Student: The target is the monooxygenase YdhR from Microbacteriaceae: MPIVLIMEYRTAGPFGADAADADRVLASDIVGEAGLQWKLWIEDEAAERSGGVYLFDTRADAERYAELQLSRLASAGIGEVEVKYFDVNEPLSLITRGIRL

The starting binder is a nanobody: EVQLLESGGGLVQPGGSLRLSCAASGRTLSDFITAWFRQAPGKERELVSEITYNGRTNYADSVKGRFTISRDNSKNTLYLQMNSLKPEDTAVYYCNARNPYRSSRPHYWGQGTLVTVSS

Predicted structure:
């Protein structure tokens, strides 16, 4: 059953195009993450928050990734991370094209 | 917060091979994007190769096809296999770790290991 993972945290930036430039290597890297189907890179500059919405094949893949990402963020001084997991309602999400067969 | 110690440098003839190691302590290398840099006498330090979290690699054009970067997270060690060595590869080689999520991004450096390629 696919799992949505949401991780987001406070950051002073960068945002927008500057973030895209700075994080291009990370985006290229995560394409090879085991079990990841896609990631939406999310941000709110006014609230100074950044993060991701991820679709994983399994909860185990999502939990393994989140654990690694929490360690990386902690090593960067980011210790207050929102982490949420949601099952995907597959019949509904297929109708709205949030997932694909 | 991560300590890096290089080894494996030495004197080798042109065409020879060496394997460099970088042992990390204090933190796991899996927290970092890791790399080898080198600095030849009178030159600026230059990137040789890097390896990302999921194993994507990048190489300087001058070493492509001859050098291979790898990482063993279970041993907390970064490697550089150097084949077909040339006199131009003579330099001090440095292990490097960085965390791309940190906005003021310090690089952590080892003390270096000397590689001399000479007949």
């Amino acid at each position: 059953m696919p799992i949505v993972l949401i991780m987001e945290y406070r950051t002073a930036g960068p945002f927008g195009a500057d973030a895209a430039d700075a994080d291009r290597v990370l985006a290229s890297d995560i394409v090879g993450e085991a079990g990841l189907q896609w990631k939406l890179w999310i941000e709110d500059e006014a609230a100074e928050r950044s993060g991701g919405v991820y679709l994983f094949d399994t909860r185990a893949d999502a939990e393994r990734y989140a654990e690694l990402q929490l360690s990386r963020l902690a090593s960067a001084g980011i210790g207050e991370v929102e982490v949420k997991y949601f099952d995907v309602n597959e019949p509904l999400s297929l109708i709205t094209r949030g997932i694909r067969l | 917060e991560v300590q890096l110690l290089e080894s494996g440098g030495g004197l080798v003839q042109p065409g020879g091979s060496l394997r460099l190691s970088c042992a990390a302590s204090g933190r796991t290398l899996s927290d970092f994007i890791t790399a080898w840099f080198r600095q030849a006498p009178g030159k600026e330090r230059e990137l040789v190769s890097e390896i990302t979290y999921n194993g994507r690699t990048n190489y300087a054009d001058s070493v492509k096809g001859r050098f291979t970067i790898s990482r063993d997270n279970s041993k907390n060690t970064l490697y550089l296999q150097m084949n077909s060595l040339k006199p131009e590869d003579t330099a001090v080689y440095y292990c490097n770790a960085r965390n791309p999520y940190r906005s003021s991004r310090p690089h952590y450096w080892g003390q270096g290991t000397l590689v001399t390629v000479s007949s």

Where do they meet?

Tutor: Mainly on two helical stretches of the target, one bearing Val25, Leu26 and Asp29, the other running from Gln69 to Ala76. All structures and binding outcomes here are computed predictions, not measurements. Numbering is sequential along each chain, with no antibody scheme.

Student: What do the binder mutations I33F and N99S do? Ile33 in CDR1 touches target Val25, while Asn99 in CDR3 touches Ala76 and hydrogen-bonds to the Arg72 backbone.

Tutor: The calculation favors this design, so it becomes the reference, the best so far and the base for further mutations. Phe33 reaches target Val25 and Leu26, Ser99 keeps only Ala76, and binder Phe32 now meets Ser75. Broader hydrophobic contact may help, though neither mutation is isolated.

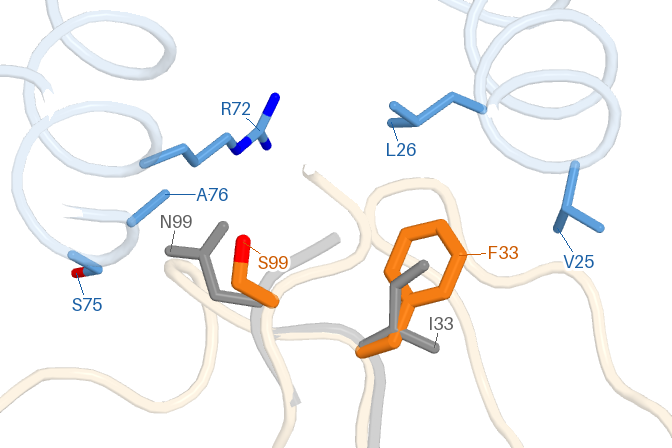
I33F and N99S near target Val25, Leu26 and Ala76, with old side chains gray, new ones orange and target residues blue. Only one of the repeated predictions is pictured each time, with dashes for its possible hydrogen bonds; the description keeps to bonds found in a majority of the models.

Student: And D31K with Y53Q? Asp31 hydrogen-bonds to target Ser71, and Tyr53 in CDR2 rests on Leu26 and Arg72.

Tutor: The pair is strongly disfavored, and the binder cannot be placed reliably. Reversing a charge or removing a ring could each be responsible.

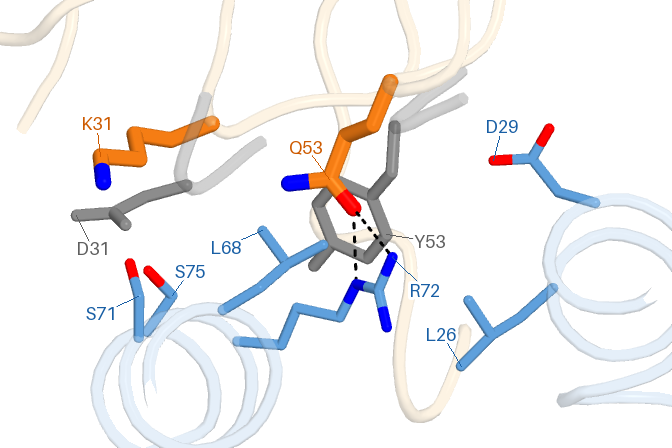
D31K and Y53Q near target Leu26, Ser71 and Arg72.

Student: What about S99F, where serine touches target Ala76?

Tutor: It is predicted to impair binding greatly. Phe99 touches target Ser75 and Ala76, but binder Asp31 loses Ser71 and Phe32 loses Ser75. The bulky ring probably displaces CDR1.

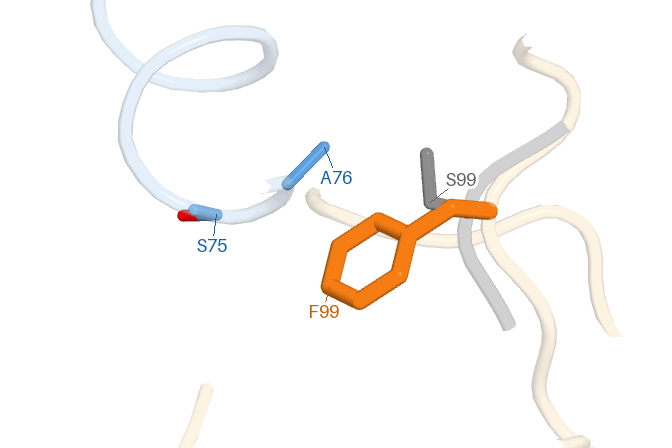
S99F beside target Ser75 and Ala76.

Student: Arg56 lies against target Ser28 and Asp29. How does R56L fare?

Tutor: It outperforms in silico and becomes the reference. Leu56 keeps both contacts, and the backbone of binder Tyr53 gains a hydrogen bond to Asp29. Despite the nearby acid, uncharged packing seems to suit this spot.

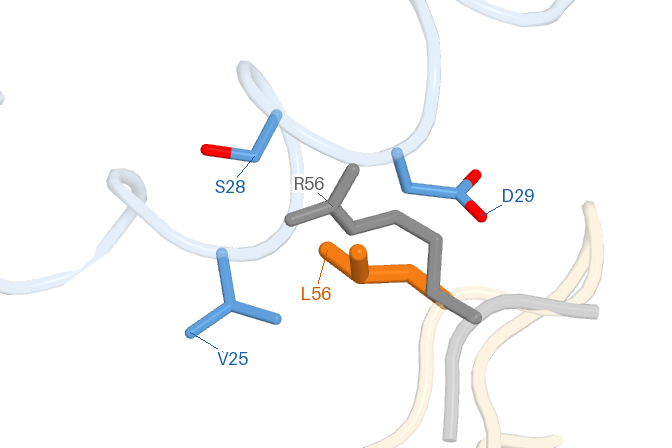
R56L beside target Ser28 and Asp29.

Student: What of N54D with Y101I? Asn54 hydrogen-bonds to target Asp29 and Glu33; Tyr101 bonds to Gln69 and touches Leu26 and Leu73.

Tutor: The design underperforms badly, with no dependable pose. Asp54 would face two target acids, and isoleucine may fill the ring's space poorly, but their effects cannot be separated.

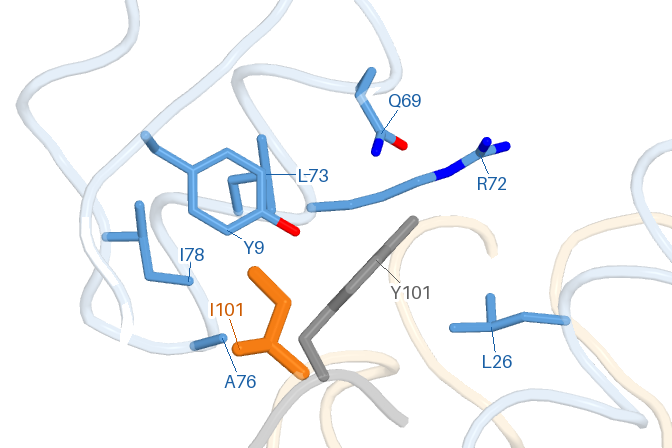
Y101I laid onto the reference pose, near target Leu26, Gln69 and Leu73.

Student: And T52K with R105H? Thr52 hydrogen-bonds to target Asp29; Arg105 bonds to the Ser75 backbone and touches Ala76.

Tutor: The calculation strongly disfavors them and finds no convincing placement. Lysine complements Asp29 in charge, but may be too long to replace threonine's close hydrogen bond.

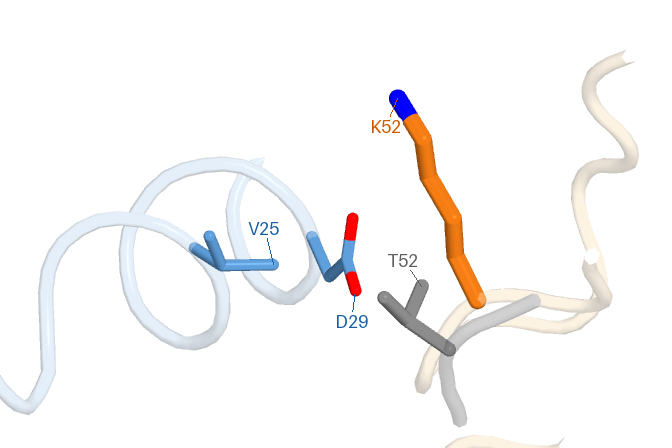
T52K beside target Val25 and Asp29.

Student: Suppose only that arginine, touching target Ser75 and Ala76, changes, as R105Y?

Tutor: Predicted binding is about the same, and the reference keeps Arg105. Tyr105 makes no lasting contact, so the arginine's contacts look dispensable. That casts suspicion on T52K in the previous design.

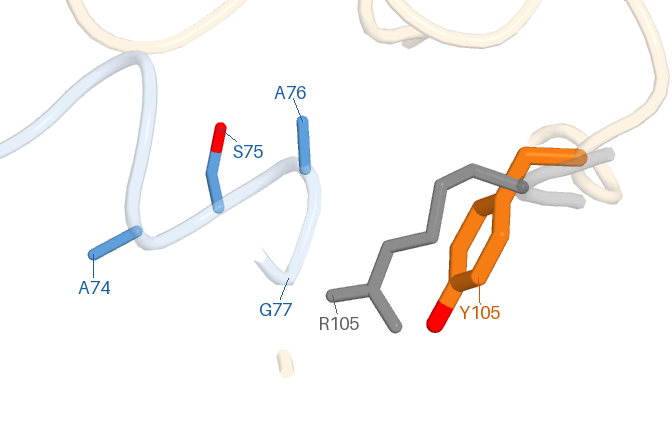
R105Y near target Ser75 and Ala76.

Student: How about N54T with S99G? Asn54 bonds to target Asp29 and Glu33, and Ser99 touches Ala76.

Tutor: Predicted binding falls sharply, and the pose becomes uncertain. Threonine may miss the amide's hydrogen bonds, or glycine may loosen CDR3.

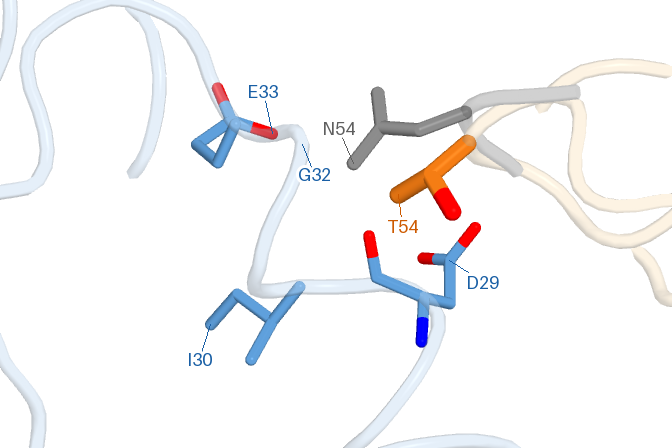
N54T laid onto the reference pose, near target Asp29 and Glu33.

Student: What does Y53D do to the tyrosine's contacts with target Leu26 and Arg72?

Tutor: It is heavily disfavored. Asp53 forms a salt bridge with Arg72, but loses Leu26 and sits near the target's like-charged Asp29, and the binder shifts. The bridge apparently cannot repay the repulsion and lost packing.

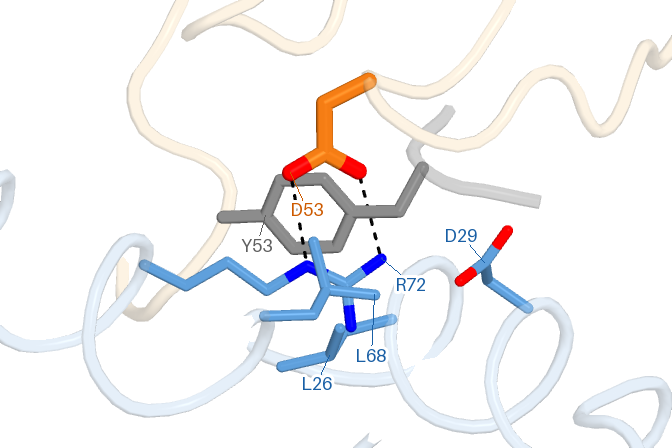
Y53D among target Leu26, Asp29 and Arg72.

Student: And F32R, where the ring leans on target Ser75?

Tutor: It underperforms in silico. Arg32 only grazes Ser75, binder Arg27 loses that residue, and binder Ser30 loses a backbone hydrogen bond to Arg72. The ring may help hold CDR1 in shape.

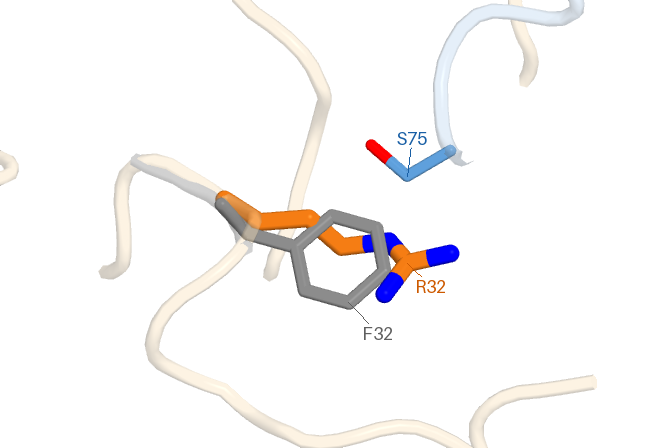
F32R beside target Ser75.

Student: What about D31T with P100V? Asp31 bonds to target Ser71, and Pro100 sits against Leu26.

Tutor: Together they are predicted to impair binding severely, leaving no trustworthy pose. Losing either the carboxylate or proline's rigidity could explain it.

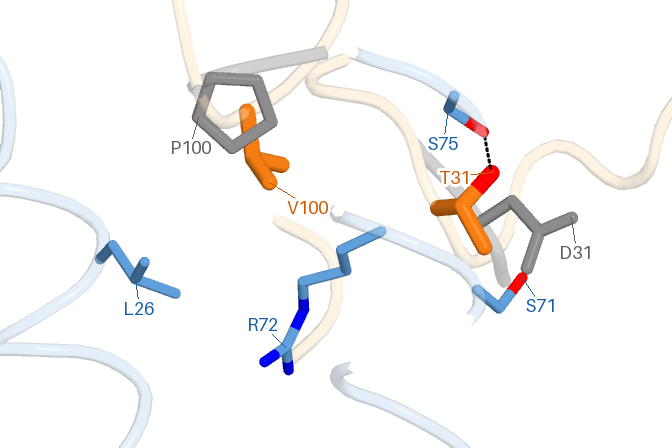
D31T and P100V near target Leu26 and Ser71.

Student: And D31T with T52V, changing the hydrogen-bond partners of target Ser71 and Asp29?

Tutor: This too is strongly disfavored, with no settled placement. Valine has threonine's shape without its hydroxyl, which may matter. D31T is common to both designs but never appears alone, so its share is uncertain.

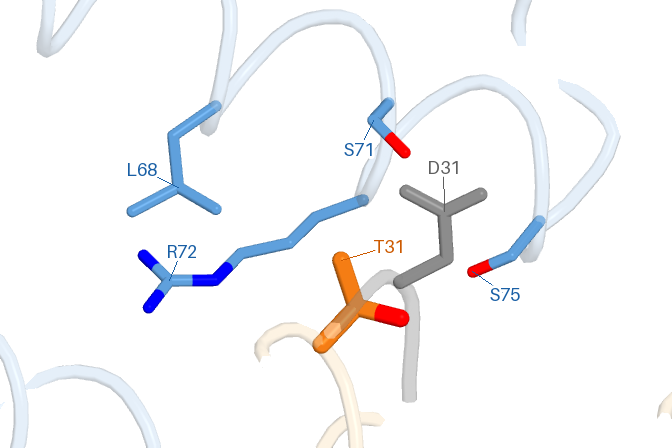
D31T near target Ser71, Arg72 and Ser75.

Student: Leu56 touches target Ser28 and Asp29. What happens with L56D?

Tutor: It underperforms by a wide margin. There is no reliable pose to inspect, but repulsion from Asp29 is a plausible cause.

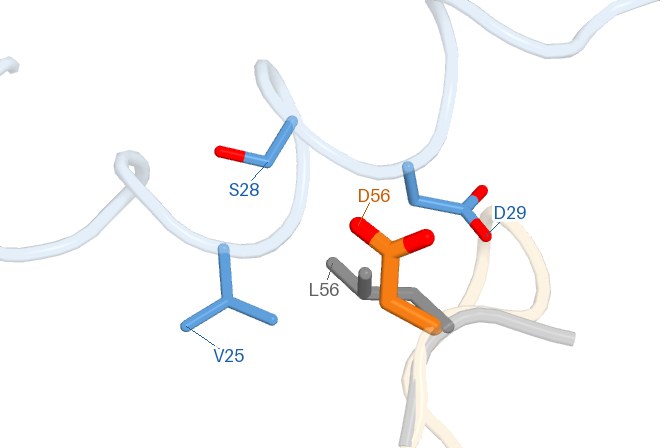
L56D laid onto the reference pose, near target Ser28 and Asp29.

Student: How do F32L and Y101L fare? Phe32 touches target Ser75; Tyr101 meets Leu26, Gln69 and Leu73.

Tutor: The calculation strongly disfavors them. Leu32 has no stable contact, Leu101 touches target Arg72 and Leu73 but not Leu26, and several CDR1 contacts disappear. Hydrophobicity without a ring's shape seems insufficient at one or both positions.

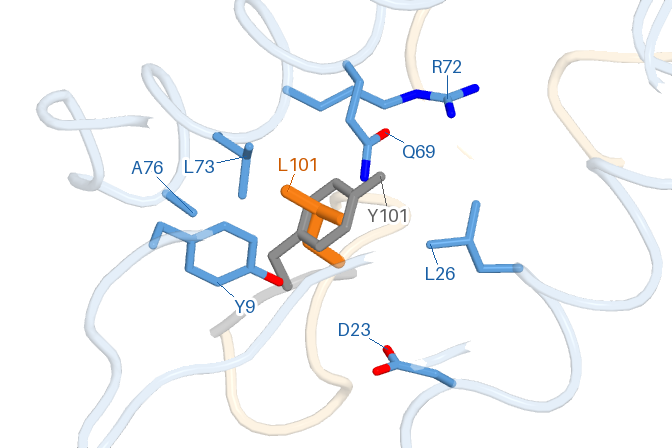
Y101L near target Leu26, Arg72 and Leu73.

Student: And Y53W with P100K? Both old residues touch target Leu26, and Tyr53 also meets Arg72 and Asp29.

Tutor: Modelled binding is far poorer, and the pose is unresolved. Tryptophan may be too large, or lysine may be unwelcome against the nonpolar Leu26.

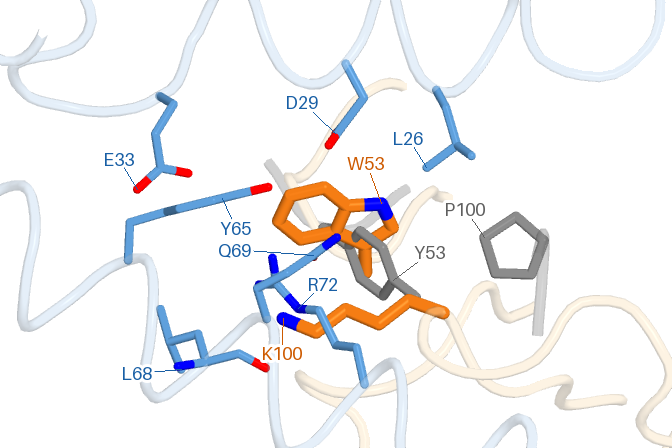
Y53W and P100K laid onto the reference pose, near target Leu26, Asp29 and Arg72.

Student: What about Y53F with Y101F? Both tyrosines touch target Leu26, and Tyr101 hydrogen-bonds to Gln69.

Tutor: The pair is predicted to improve binding and joins the reference. Phe53 keeps the tyrosine's contacts, while Phe101 gives up the hydrogen bond and packs against target Leu26, Gln69, Arg72, Leu73 and Ala76. Binder Arg27 and Asp31 gain hydrogen bonds to Ser75. Rings without hydroxyls may settle better on this largely nonpolar patch, though either mutation could carry the gain.

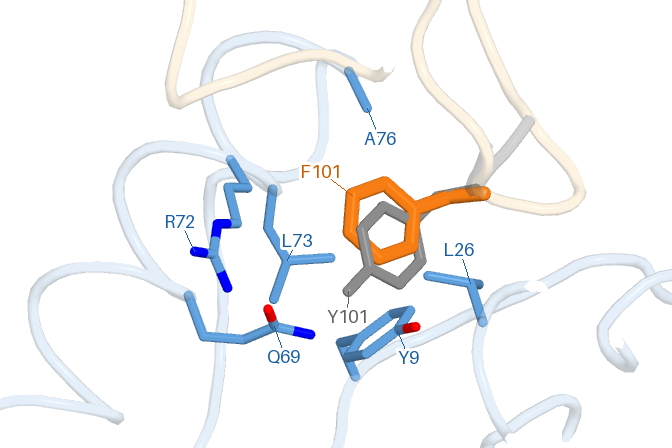
Y101F among target Leu26, Gln69, Arg72 and Leu73.

Student: And S99M with R102N? Ser99 touches target Ala76; Arg102 forms a salt bridge with Asp23 and hydrogen-bonds to Ser50 and the Pro14 backbone.

Tutor: That design falls far behind in silico. Asn102 holds none of those contacts. Met99 adds target Arg72 and Ser75, but binder Asp31 loses Ser71, as it does with Phe99. Both the lost arginine and bulk at 99 may contribute.

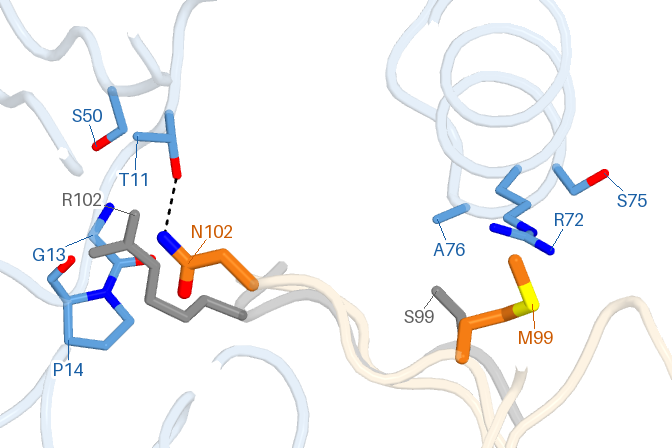
S99M and R102N near target Pro14, Ser50 and Ala76.

Student: What of S103G with P106V? Ser103 just brushes target Ala76, and Pro106 has no persistent contact.

Tutor: The calculation favors the pair, giving a new reference. Val106 rests on Ala76, while Gly103 only skims target Gly13. The added nonpolar contact or a freer loop could be the reason.

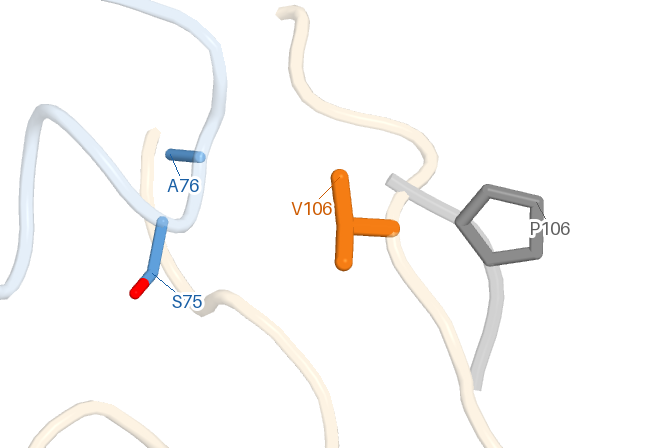
P106V beside target Ser75 and Ala76.

Student: How about F33I with N54G? Phe33 covers target Val25 and Leu26, and Asn54 bonds to the target's Asp29 and Glu33.

Tutor: They are predicted to impair binding greatly. Ile33 scarcely reaches Val25, Gly54 keeps only its backbone bond to Asp29, and binder Phe53 loses its own. Both packing and polar losses probably count.

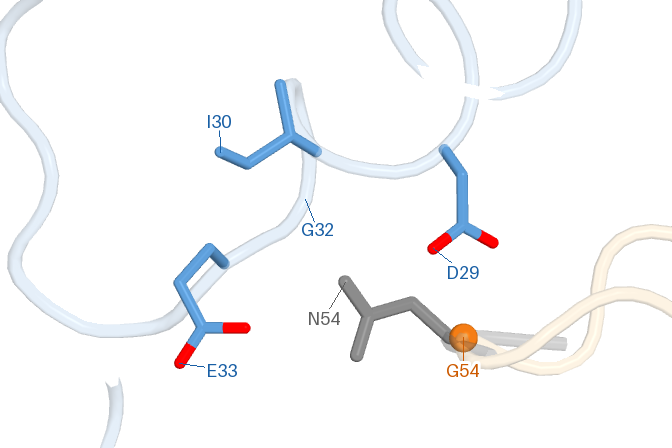
N54G near target Asp29 and Glu33.

Student: Which design comes out best overall?

Tutor: The one carrying I33F, Y53F, R56L, N99S, Y101F, S103G and P106V. It far outperforms the start in silico, with a confidently predicted interface: EVQLLESGGGLVQPGGSLRLSCAASGRTLSDFFTAWFRQAPGKERELVSEITFNGLTNYADSVKGRFTISRDNSKNTLYLQMNSLKPEDTAVYYCNARSPFRGSRVHYWGQGTLVTVSS

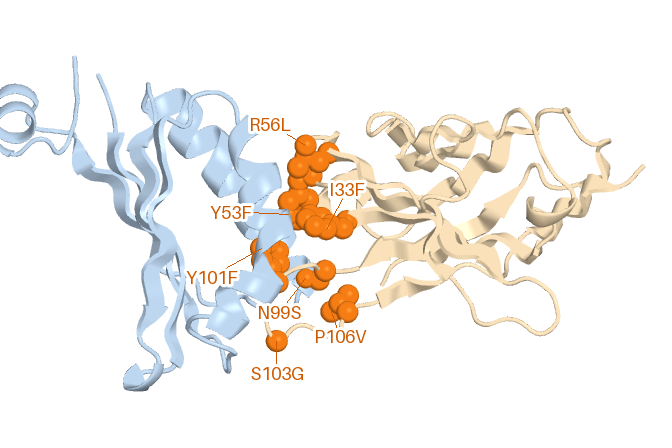
The final complex, with the target pale blue, the binder pale orange and side chains that differ from the start as orange spheres.

Student: So what does this target want from a binder?

Tutor: The predictions favor a nonpolar cluster around target Leu26, made of binder Phe33, Phe53, Pro100 and Phe101, with Leu56 and Val106 packing on either side. They also favor short polar partners: Thr52 and Asn54 for target Asp29, and Asp31 for target Ser71 and Ser75, with Phe32 alongside. The long, positive Arg102 reaches target Asp23 and Glu43, and a small serine suits position 99.

They disfavor acids at binder positions 53 and 56 near target Asp29, bulk at 99, and arginine in place of the ring at 32. The preferences at 31, 33, 52, 54, 100, 101, 102 and 106 are less certain, because they rest on paired mutations.